# Fitting a minibinder to an anti-sigma factor antagonist

A lone tyrosine sits in a loop at one end of the site, beside a mostly helical surface of hydrophobic side chains mixed with a few charges. The target is an anti-sigma factor antagonist from unclassified Ignavibacteriales, or possibly one domain of it.

Target sequence: MKFSSENREGMTIENVHLARATYNCAEEFKEILNKNITKNNFNFIVNLEECKYMDSTFLGALVSISKKLKELGGSLKIANLHSEALILFEITGMMRIFEVYKNVDEAVANFTNSVEK

Starting 92-residue minibinder: GEEEEEEEEEEIRKAFLKAKKDFDEITEEAIEEIKNNPNLSEEEKRKIIREAVKKARKIVEELIKKGENNPLYRILKLAADFMVIFMEYYIN

Predicted complex (target, then binder):
């Protein structure tokens, strides 16, 4: 499958099983995430461990979903950005939009710590 | 030789870091111009964004002319497309 979803510690983790996340899958990705948004599920982690490339159409999907989640009081966290994508995020201002974590465990830990405050 | 390859790689790294800093400055200038002019129309804001992206793309073009198709320079080309996404988010 291109995508898989799992629940962990009150977060929904969306795994991208594509080496290249592009315009060809951006709408499908948005549809999957939107279907998983419920009144009890509005904190998401997008896991990009397998994804080494994304185009601007897929990035636009991430931004759109992040904006929707923030309006609901939730968040979209990014985990496992590879070096090229991390560089792109750093130089284009994406770090101002997204919380980026080394791995899923760190993203989950950040969420659980903030909830406890 | 090996010494010459190390010097060339260091020059490429320096050019990439300068371009990264220039991208940051371009982004900050555009944001500040929009922020300091709250009465701008949506079209005027988009024009500011287009000019910022144009500056970023020109930096990439000049690097490609001077150097080989190094993967770091290819990353900068894609970054201009990402900058459009960021700037649209900022004004909306």
């Amino acid at each position: 499958m291109k995508f898989s979803s799992e629940n962990r510690e009150g977060m929904t983790i969306e795994n991208v099983h594509l080496a290249r996340a592009t315009y060809n899958c951006a709408e499908e990705f948005k549809e999957i995430l939107n279907k998983n948004i419920t009144k009890n599920n509005f904190n998401f982690i997008v896991n990009l461990e397998e994804c080494k490339y994304m185009d601007s159409t897929f990035l636009g999907a991430l931004v759109s979903i992040s904006k929707k989640l923030k309006e609901l009081g939730g968040s979209l966290k990014i985990a496992n950005l590879h070096s090229e994508a991390l560089i792109l995020f750093e130089i284009t201002g994406m770090m101002r939009i997204f919380e980026v974590y080394k791995n899923v465990d760190e993203a989950v830990a950040n969420f659980t710590n903030s909830v406890e405050k | 030789g090996e010494e010459e390859e190390e010097e060339e790689e260091e020059e490429i790294r320096k050019a990439f870091l300068k371009a990264k800093k220039d991208f940051d400055e371009i982004t900050e200038e555009a944001i500040e111009e929009i922020k300091n002019n709250p009465n701008l129309s949506e079209e005027e804001k988009r024009k500011i964004i287009r000019e910022a992206v144009k500056k970023a793309r020109k930096i990439v073009e000049e690097l490609i002319k001077k150097g080989e198709n190094n993967p770091l320079y290819r990353i900068l080309k894609l970054a201009a497309d990402f900058m459009v996404i960021f700037m649209e988010y900022y004004i909306n």

Every structure and binding effect described here is a computed prediction, not a measurement. Each variant is built on and compared with the working design, the best so far. Substitutions are always in the binder, which meets the target through helices 1 and 3.

## L78H

Problem: Leu78, in helix 3, packs against the target's Tyr53 and Leu88. How does histidine compare?

Solution: It is a better predicted binder and becomes the working design. His78 keeps both contacts, while the binder's Phe16, Phe23 and Leu76 take over from Ala79 against target Ile91. A polar ring may suit the space beside a tyrosine.

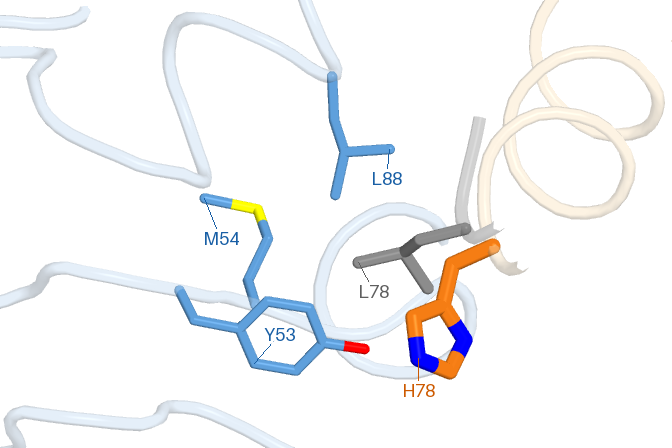
L78H near Tyr53, Met54 and Leu88, with the old side chain gray, the new one orange and target residues blue. Throughout, dashed lines are the polar contacts of just the one model drawn; the text counts only contacts that most of the models share.

## F82V

Problem: Phe82, in helix 3, touches target Met54, Asp55, Ser56, Leu59, Leu88, Phe89 and Thr92. What does valine do here?

Solution: The prediction is a loss. Val82 reaches only Ser56, Leu59 and Thr92, probably leaving the pocket underfilled despite new polar contacts elsewhere.

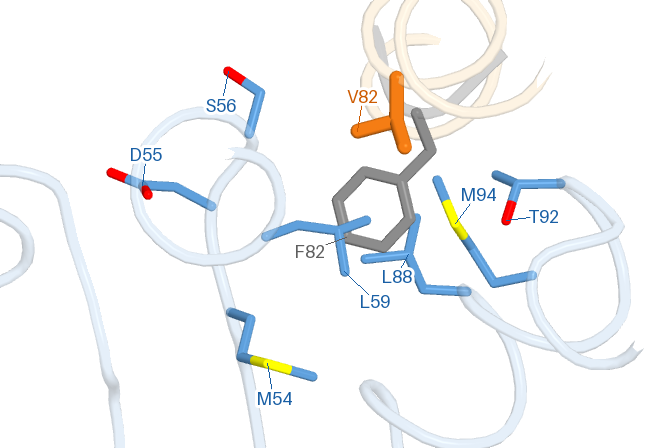
F82V among the target's Ser56, Leu59, Leu88 and Thr92.

## F23Y/F82H/F86H/E88V

Problem: Phe23 touches target Ile91, Phe82 fills its pocket, and Phe86 covers target Gly93, Met94, Arg96 and Ile97. Glu88 has no steady partner. What happens when all four change?

Solution: The variant comes out far behind in the prediction, with no reliable placement on the target. Polar rings may be costly on hydrophobic surfaces, though no substitution is isolated.

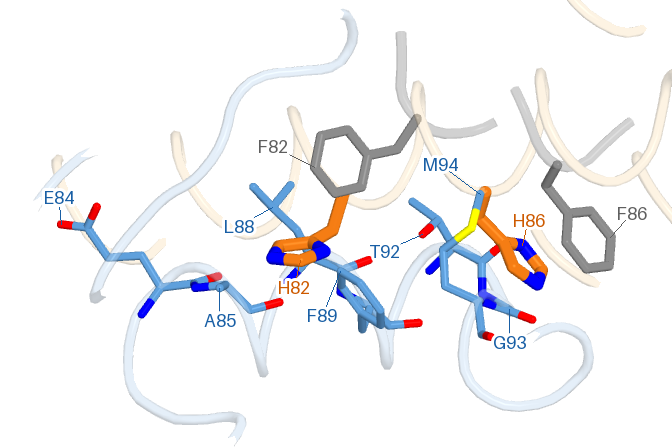
F82H and F86H, overlaid on the earlier pose, near target Leu88, Thr92 and Met94.

## F23Y/D24E/D81R/I85F

Problem: Phe23 packs on target Ile91, which Asp24 grazes. Asp81 brushes target Ser56, and Ile85 lies on target Leu59, Gly60, Val63 and Met94. How do four larger residues fare?

Solution: This is a much poorer predicted binder, and its pose is uncertain. Crowding is one possible cause.

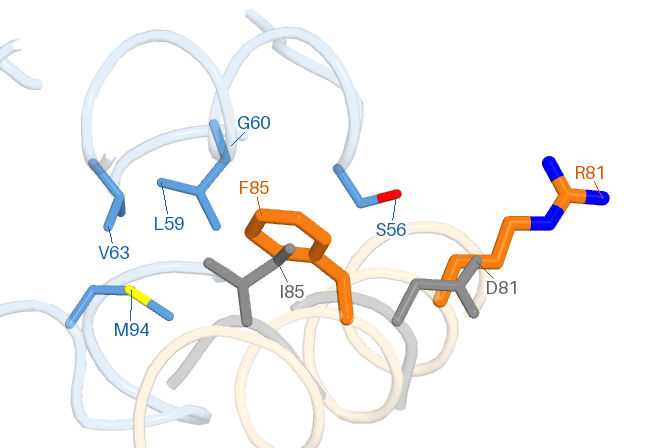
I85F and D81R, overlaid on the earlier pose, near target Ser56, Leu59 and Val63.

## K20H/I75P/F82E/F86W

Problem: Lys20 touches target Glu90 and Ile91, and Ile75 touches target Glu84, Ile87 and Leu88. What follows from replacing them along with the well-packed Phe82 and Phe86?

Solution: A large predicted loss follows, with no dependable pose. Proline could disrupt helix 3, and glutamate would put charge in a largely nonpolar pocket.

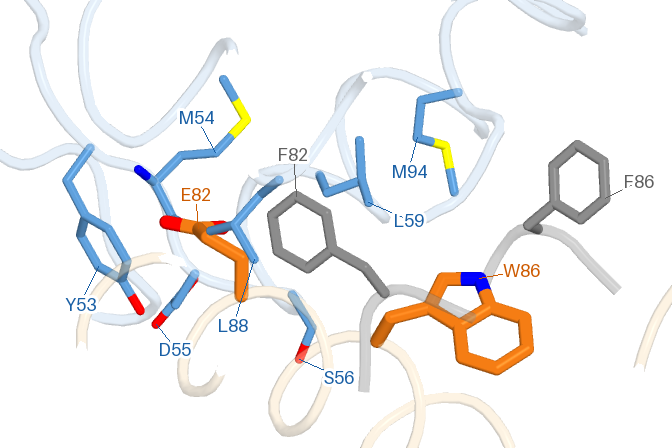
F82E and F86W, overlaid on the earlier pose, near target Leu59, Leu88 and Met94.

## F23Y/L76M/F82I/F86M

Problem: Phe23 and Leu76 share target Ile91, while Phe82 and Phe86 reach target Leu59 and Met94 respectively. What does a largely hydrophobic exchange do?

Solution: It is expected to hurt badly, and no convincing complex emerges. Side-chain shape may matter as much as hydrophobicity.

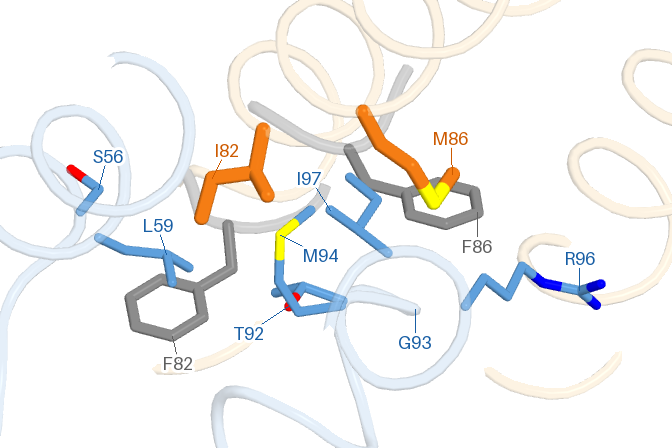
F82I and F86M near target Leu59, Thr92, Met94 and Ile97.

## K21E

Problem: Lys21, in helix 1, makes no steady target contact. Does reversing its charge matter?

Solution: The variant is expected to be a weaker binder. Glu21 has no partner either. The binder's His78 gains a hydrogen bond to target Tyr53, while its Leu76 and Met83 lose packing, but the contacts leave the cause unclear.

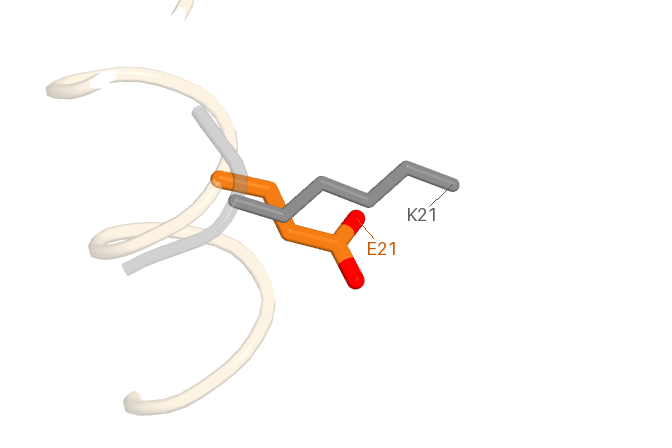
K21E, with no target residue close enough to draw.

## A19L/D22A/F23L/M83F

Problem: Ala19 and Asp22 lack steady partners, Phe23 touches target Ile91, and Met83 touches target Thr92. How does this combination fare?

Solution: It comes out ahead in the prediction and becomes the working design. Leu19 reaches Ile91, Leu23 spans Ile91 and Thr92, Phe83 keeps Thr92, and Ala22 has no partner. The binder's Asp24 also forms a salt bridge with target Arg96. Fuller coverage of the Ile91 patch plausibly helps, but the credit belongs to the group.

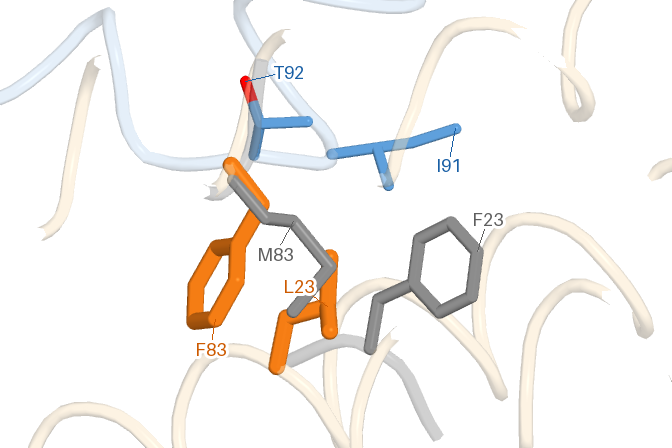
F23L and M83F beside target Ile91 and Thr92.

## R74K/I75V/F82S/I85T

Problem: Arg74 forms a salt bridge with target Glu84, and Ile75, Phe82 and Ile85 pack across the site, from target Ile87 to Val63. What do smaller residues do?

Solution: They give a far poorer predicted binder with no trustworthy pose. Too much nonpolar surface has probably gone at once.

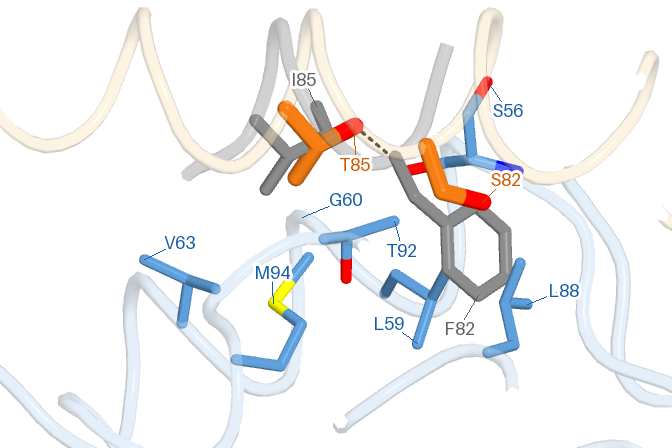
F82S and I85T near target Leu59, Val63, Leu88 and Met94.

## F16E/L23Y/A79I/F82W

Problem: Phe16 touches target Ile87 and Ile91, Leu23 touches target Ile91 and Thr92, Ala79 grazes target Leu88 and Thr92, and Phe82 occupies the pocket. What is the effect of changing all four?

Solution: The predicted loss is large. Trp82 keeps most pocket contacts and Ile79 packs on Leu88 and Ile91, but Glu16 loses Ile87 and Tyr23 loses Thr92. The binder's Leu19 also leaves Ile91, suggesting that helix 1 fits less well.

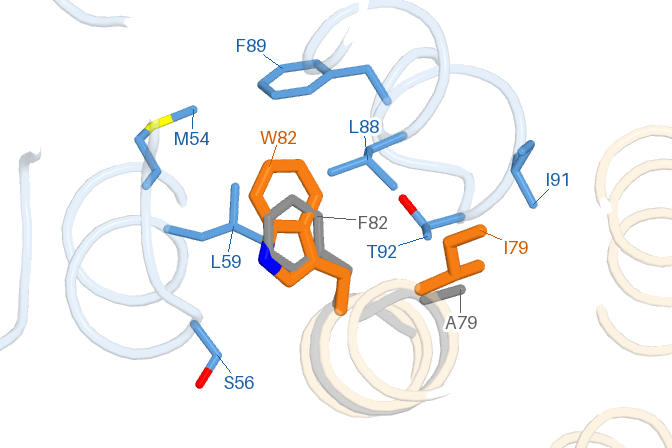
F82W and A79I near target Leu59, Leu88, Ile91 and Thr92.

## K20H/F83N

Problem: Lys20 lies against target Glu90 and Ile91, and Phe83 against target Thr92. How do histidine and asparagine compare?

Solution: This pair is expected to bind much more weakly. Asn83 keeps Thr92, but His20 loses Glu90, and the binder's Phe16 and Leu23 come off Ile91. Either substitution could be loosening the hydrophobic cluster.

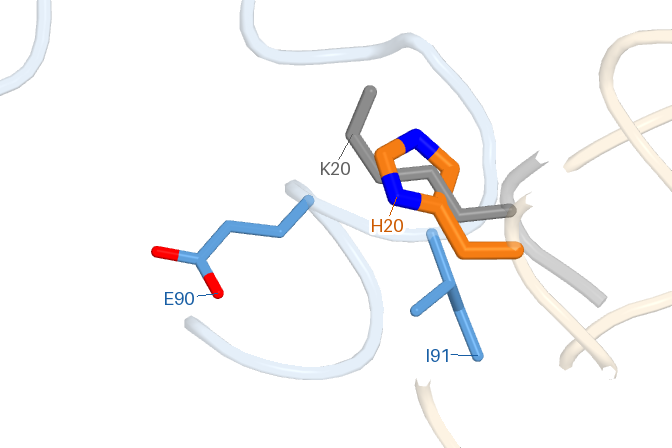
K20H beside target Glu90 and Ile91.

## K20L/R74M/A79K/Y89F

Problem: On the target, Lys20 meets Glu90 and Ile91, Arg74 pairs with Glu84, Ala79 grazes Leu88 and Thr92, and Tyr89 touches Val63, Lys67 and Ile97. What does reshuffling the polar groups do?

Solution: The prediction puts this variant far behind and leaves its pose unresolved. It removes positive charges near two target glutamates and adds one near hydrophobic packing, and either could be responsible.

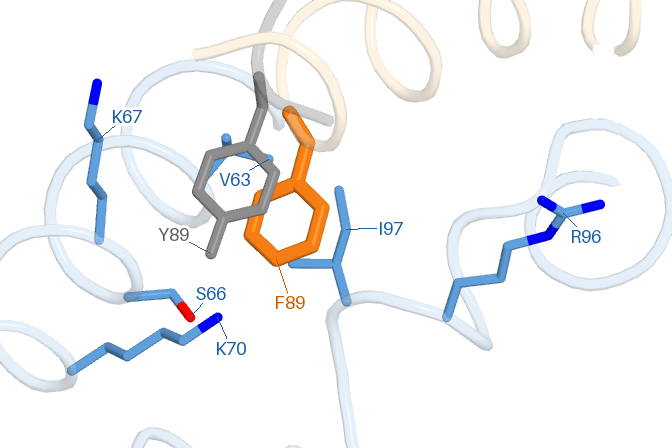
Y89F, overlaid on the earlier pose, near target Val63, Lys67 and Ile97.

## D24R/V84A

Problem: Asp24 forms a salt bridge with target Arg96, while Val84 has no steady partner. What happens with arginine and alanine?

Solution: The result is a predicted gain and a new working design. Neither new residue holds a target contact. Arg96 loses its salt bridges to binder positions 24 and 28 and hydrogen-bonds to the binder's Tyr90 instead. Those bridges seem dispensable, though the contacts do not explain the gain.

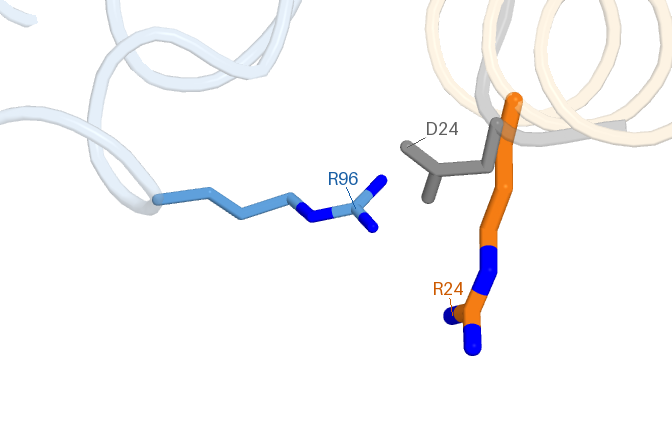
D24R near target Arg96.

## K77Y/I85A

Problem: Lys77 has no steady partner, while Ile85 covers target Leu59, Gly60, Val63 and Met94. How does this pair of substitutions fare?

Solution: Predicted binding is about level, so the working design stays. Tyr77 finds no partner and Ala85 retains only Leu59. New hydrogen bonds from the binder's Tyr89 to target Lys67 and Lys70 may offset the lost packing.

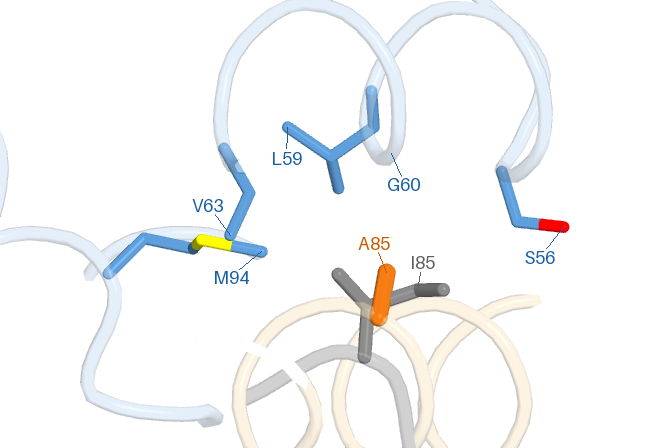
I85A facing target Leu59, Gly60, Val63 and Met94.

## E88S

Problem: The binder's Glu88, in helix 3, holds no steady contact. Does serine make a difference?

Solution: The prediction is essentially unchanged, and the substitution is not kept. Ser88 also lacks a partner, which probably explains the tolerance.

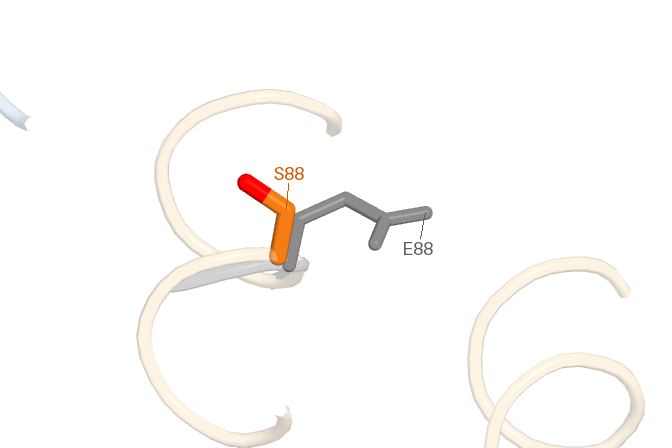
E88S, with no target residue within drawing range.

## F16Y/E28D

Problem: Phe16 packs on target Ile87 and Ile91, and Glu28 now has no steady partner. What do tyrosine and aspartate bring?

Solution: They are expected to hurt. Tyr16 keeps both isoleucines and hydrogen-bonds to target Glu90, but the binder's Lys20 loses that glutamate. Asp28 only brushes target Arg96, which loses its bond to the binder's Tyr90 and sits near the like-charged binder Arg24, possibly at a cost.

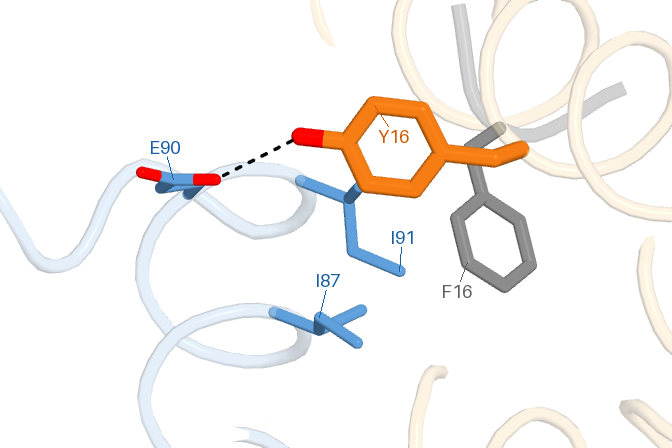
F16Y, from the double variant, beside target Ile87, Glu90 and Ile91.

## F16Y

Problem: What does the same substitution, against target Ile87 and Ile91, do alone?

Solution: It too is a poorer predicted binder. Again Tyr16 bonds to target Glu90, while the binder's Lys20 loses Glu90 and its His78 loses a hydrogen bond to target Tyr53. The hydroxyl seems to cost more than its new bond repays.

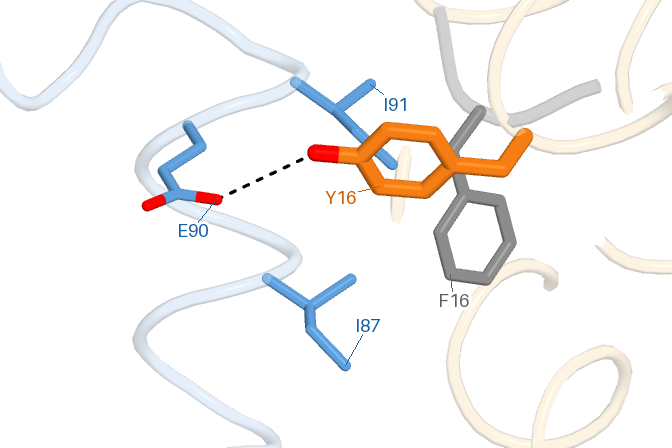
F16Y alone beside target Ile87, Glu90 and Ile91.

## I75F/A79M/F83L/F86M

Problem: On the target, Ile75 meets Glu84, Ile87 and Leu88, Ala79 grazes Leu88, Phe83 touches Thr92, and Phe86 covers Gly93, Met94, Arg96 and Ile97. How does redistributing bulk along helix 3 fare?

Solution: It brings a large predicted loss and no settled pose. The new shapes may fit poorly, but their effects cannot be separated.

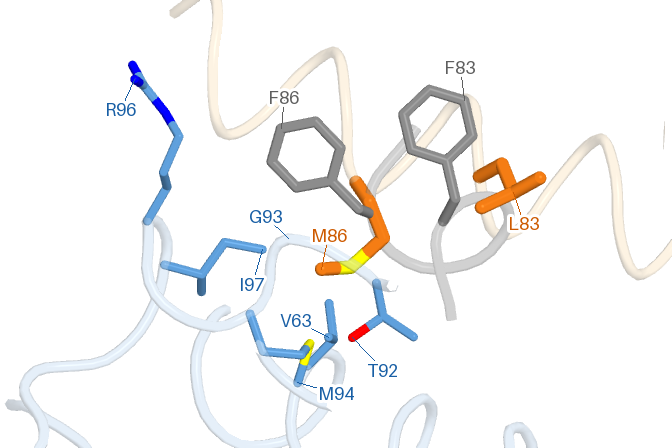
F86M and F83L near target Thr92, Met94, Arg96 and Ile97.

## What the target wants

The best design carries L78H, A19L/D22A/F23L/M83F and D24R/V84A. It is a far better predicted binder than the start, with a confidently modelled interface.

Final sequence: GEEEEEEEEEEIRKAFLKLKKALREITEEAIEEIKNNPNLSEEEKRKIIREAVKKARKIVEELIKKGENNPLYRILKHAADFFAIFMEYYIN

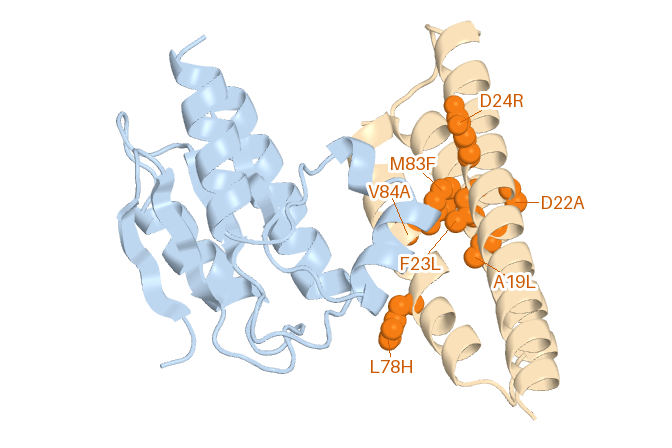
The final complex, with the target pale blue, the binder pale orange and side chains changed from the start as orange spheres.

The predictions favor phenylalanine at binder position 82, in the pocket lined by target Leu59, Leu88 and Phe89. They also favor a hydrophobic cluster of binder Phe16, Leu19, Leu23 and Phe83 over target Ile91 and Thr92, with binder Lys20 beside target Glu90 and binder His78 against target Tyr53.

The binder's Ile75, Phe86 and Tyr89 extend the packing, although they were only changed in groups. Binder positions 85 and 88 appear more forgiving, and salt bridges to target Arg96 look optional.

The predictions disfavor shrinking binder residue 82, adding a hydroxyl at 16, reversing the charge at 21, and replacing several packing residues of helix 3 at once.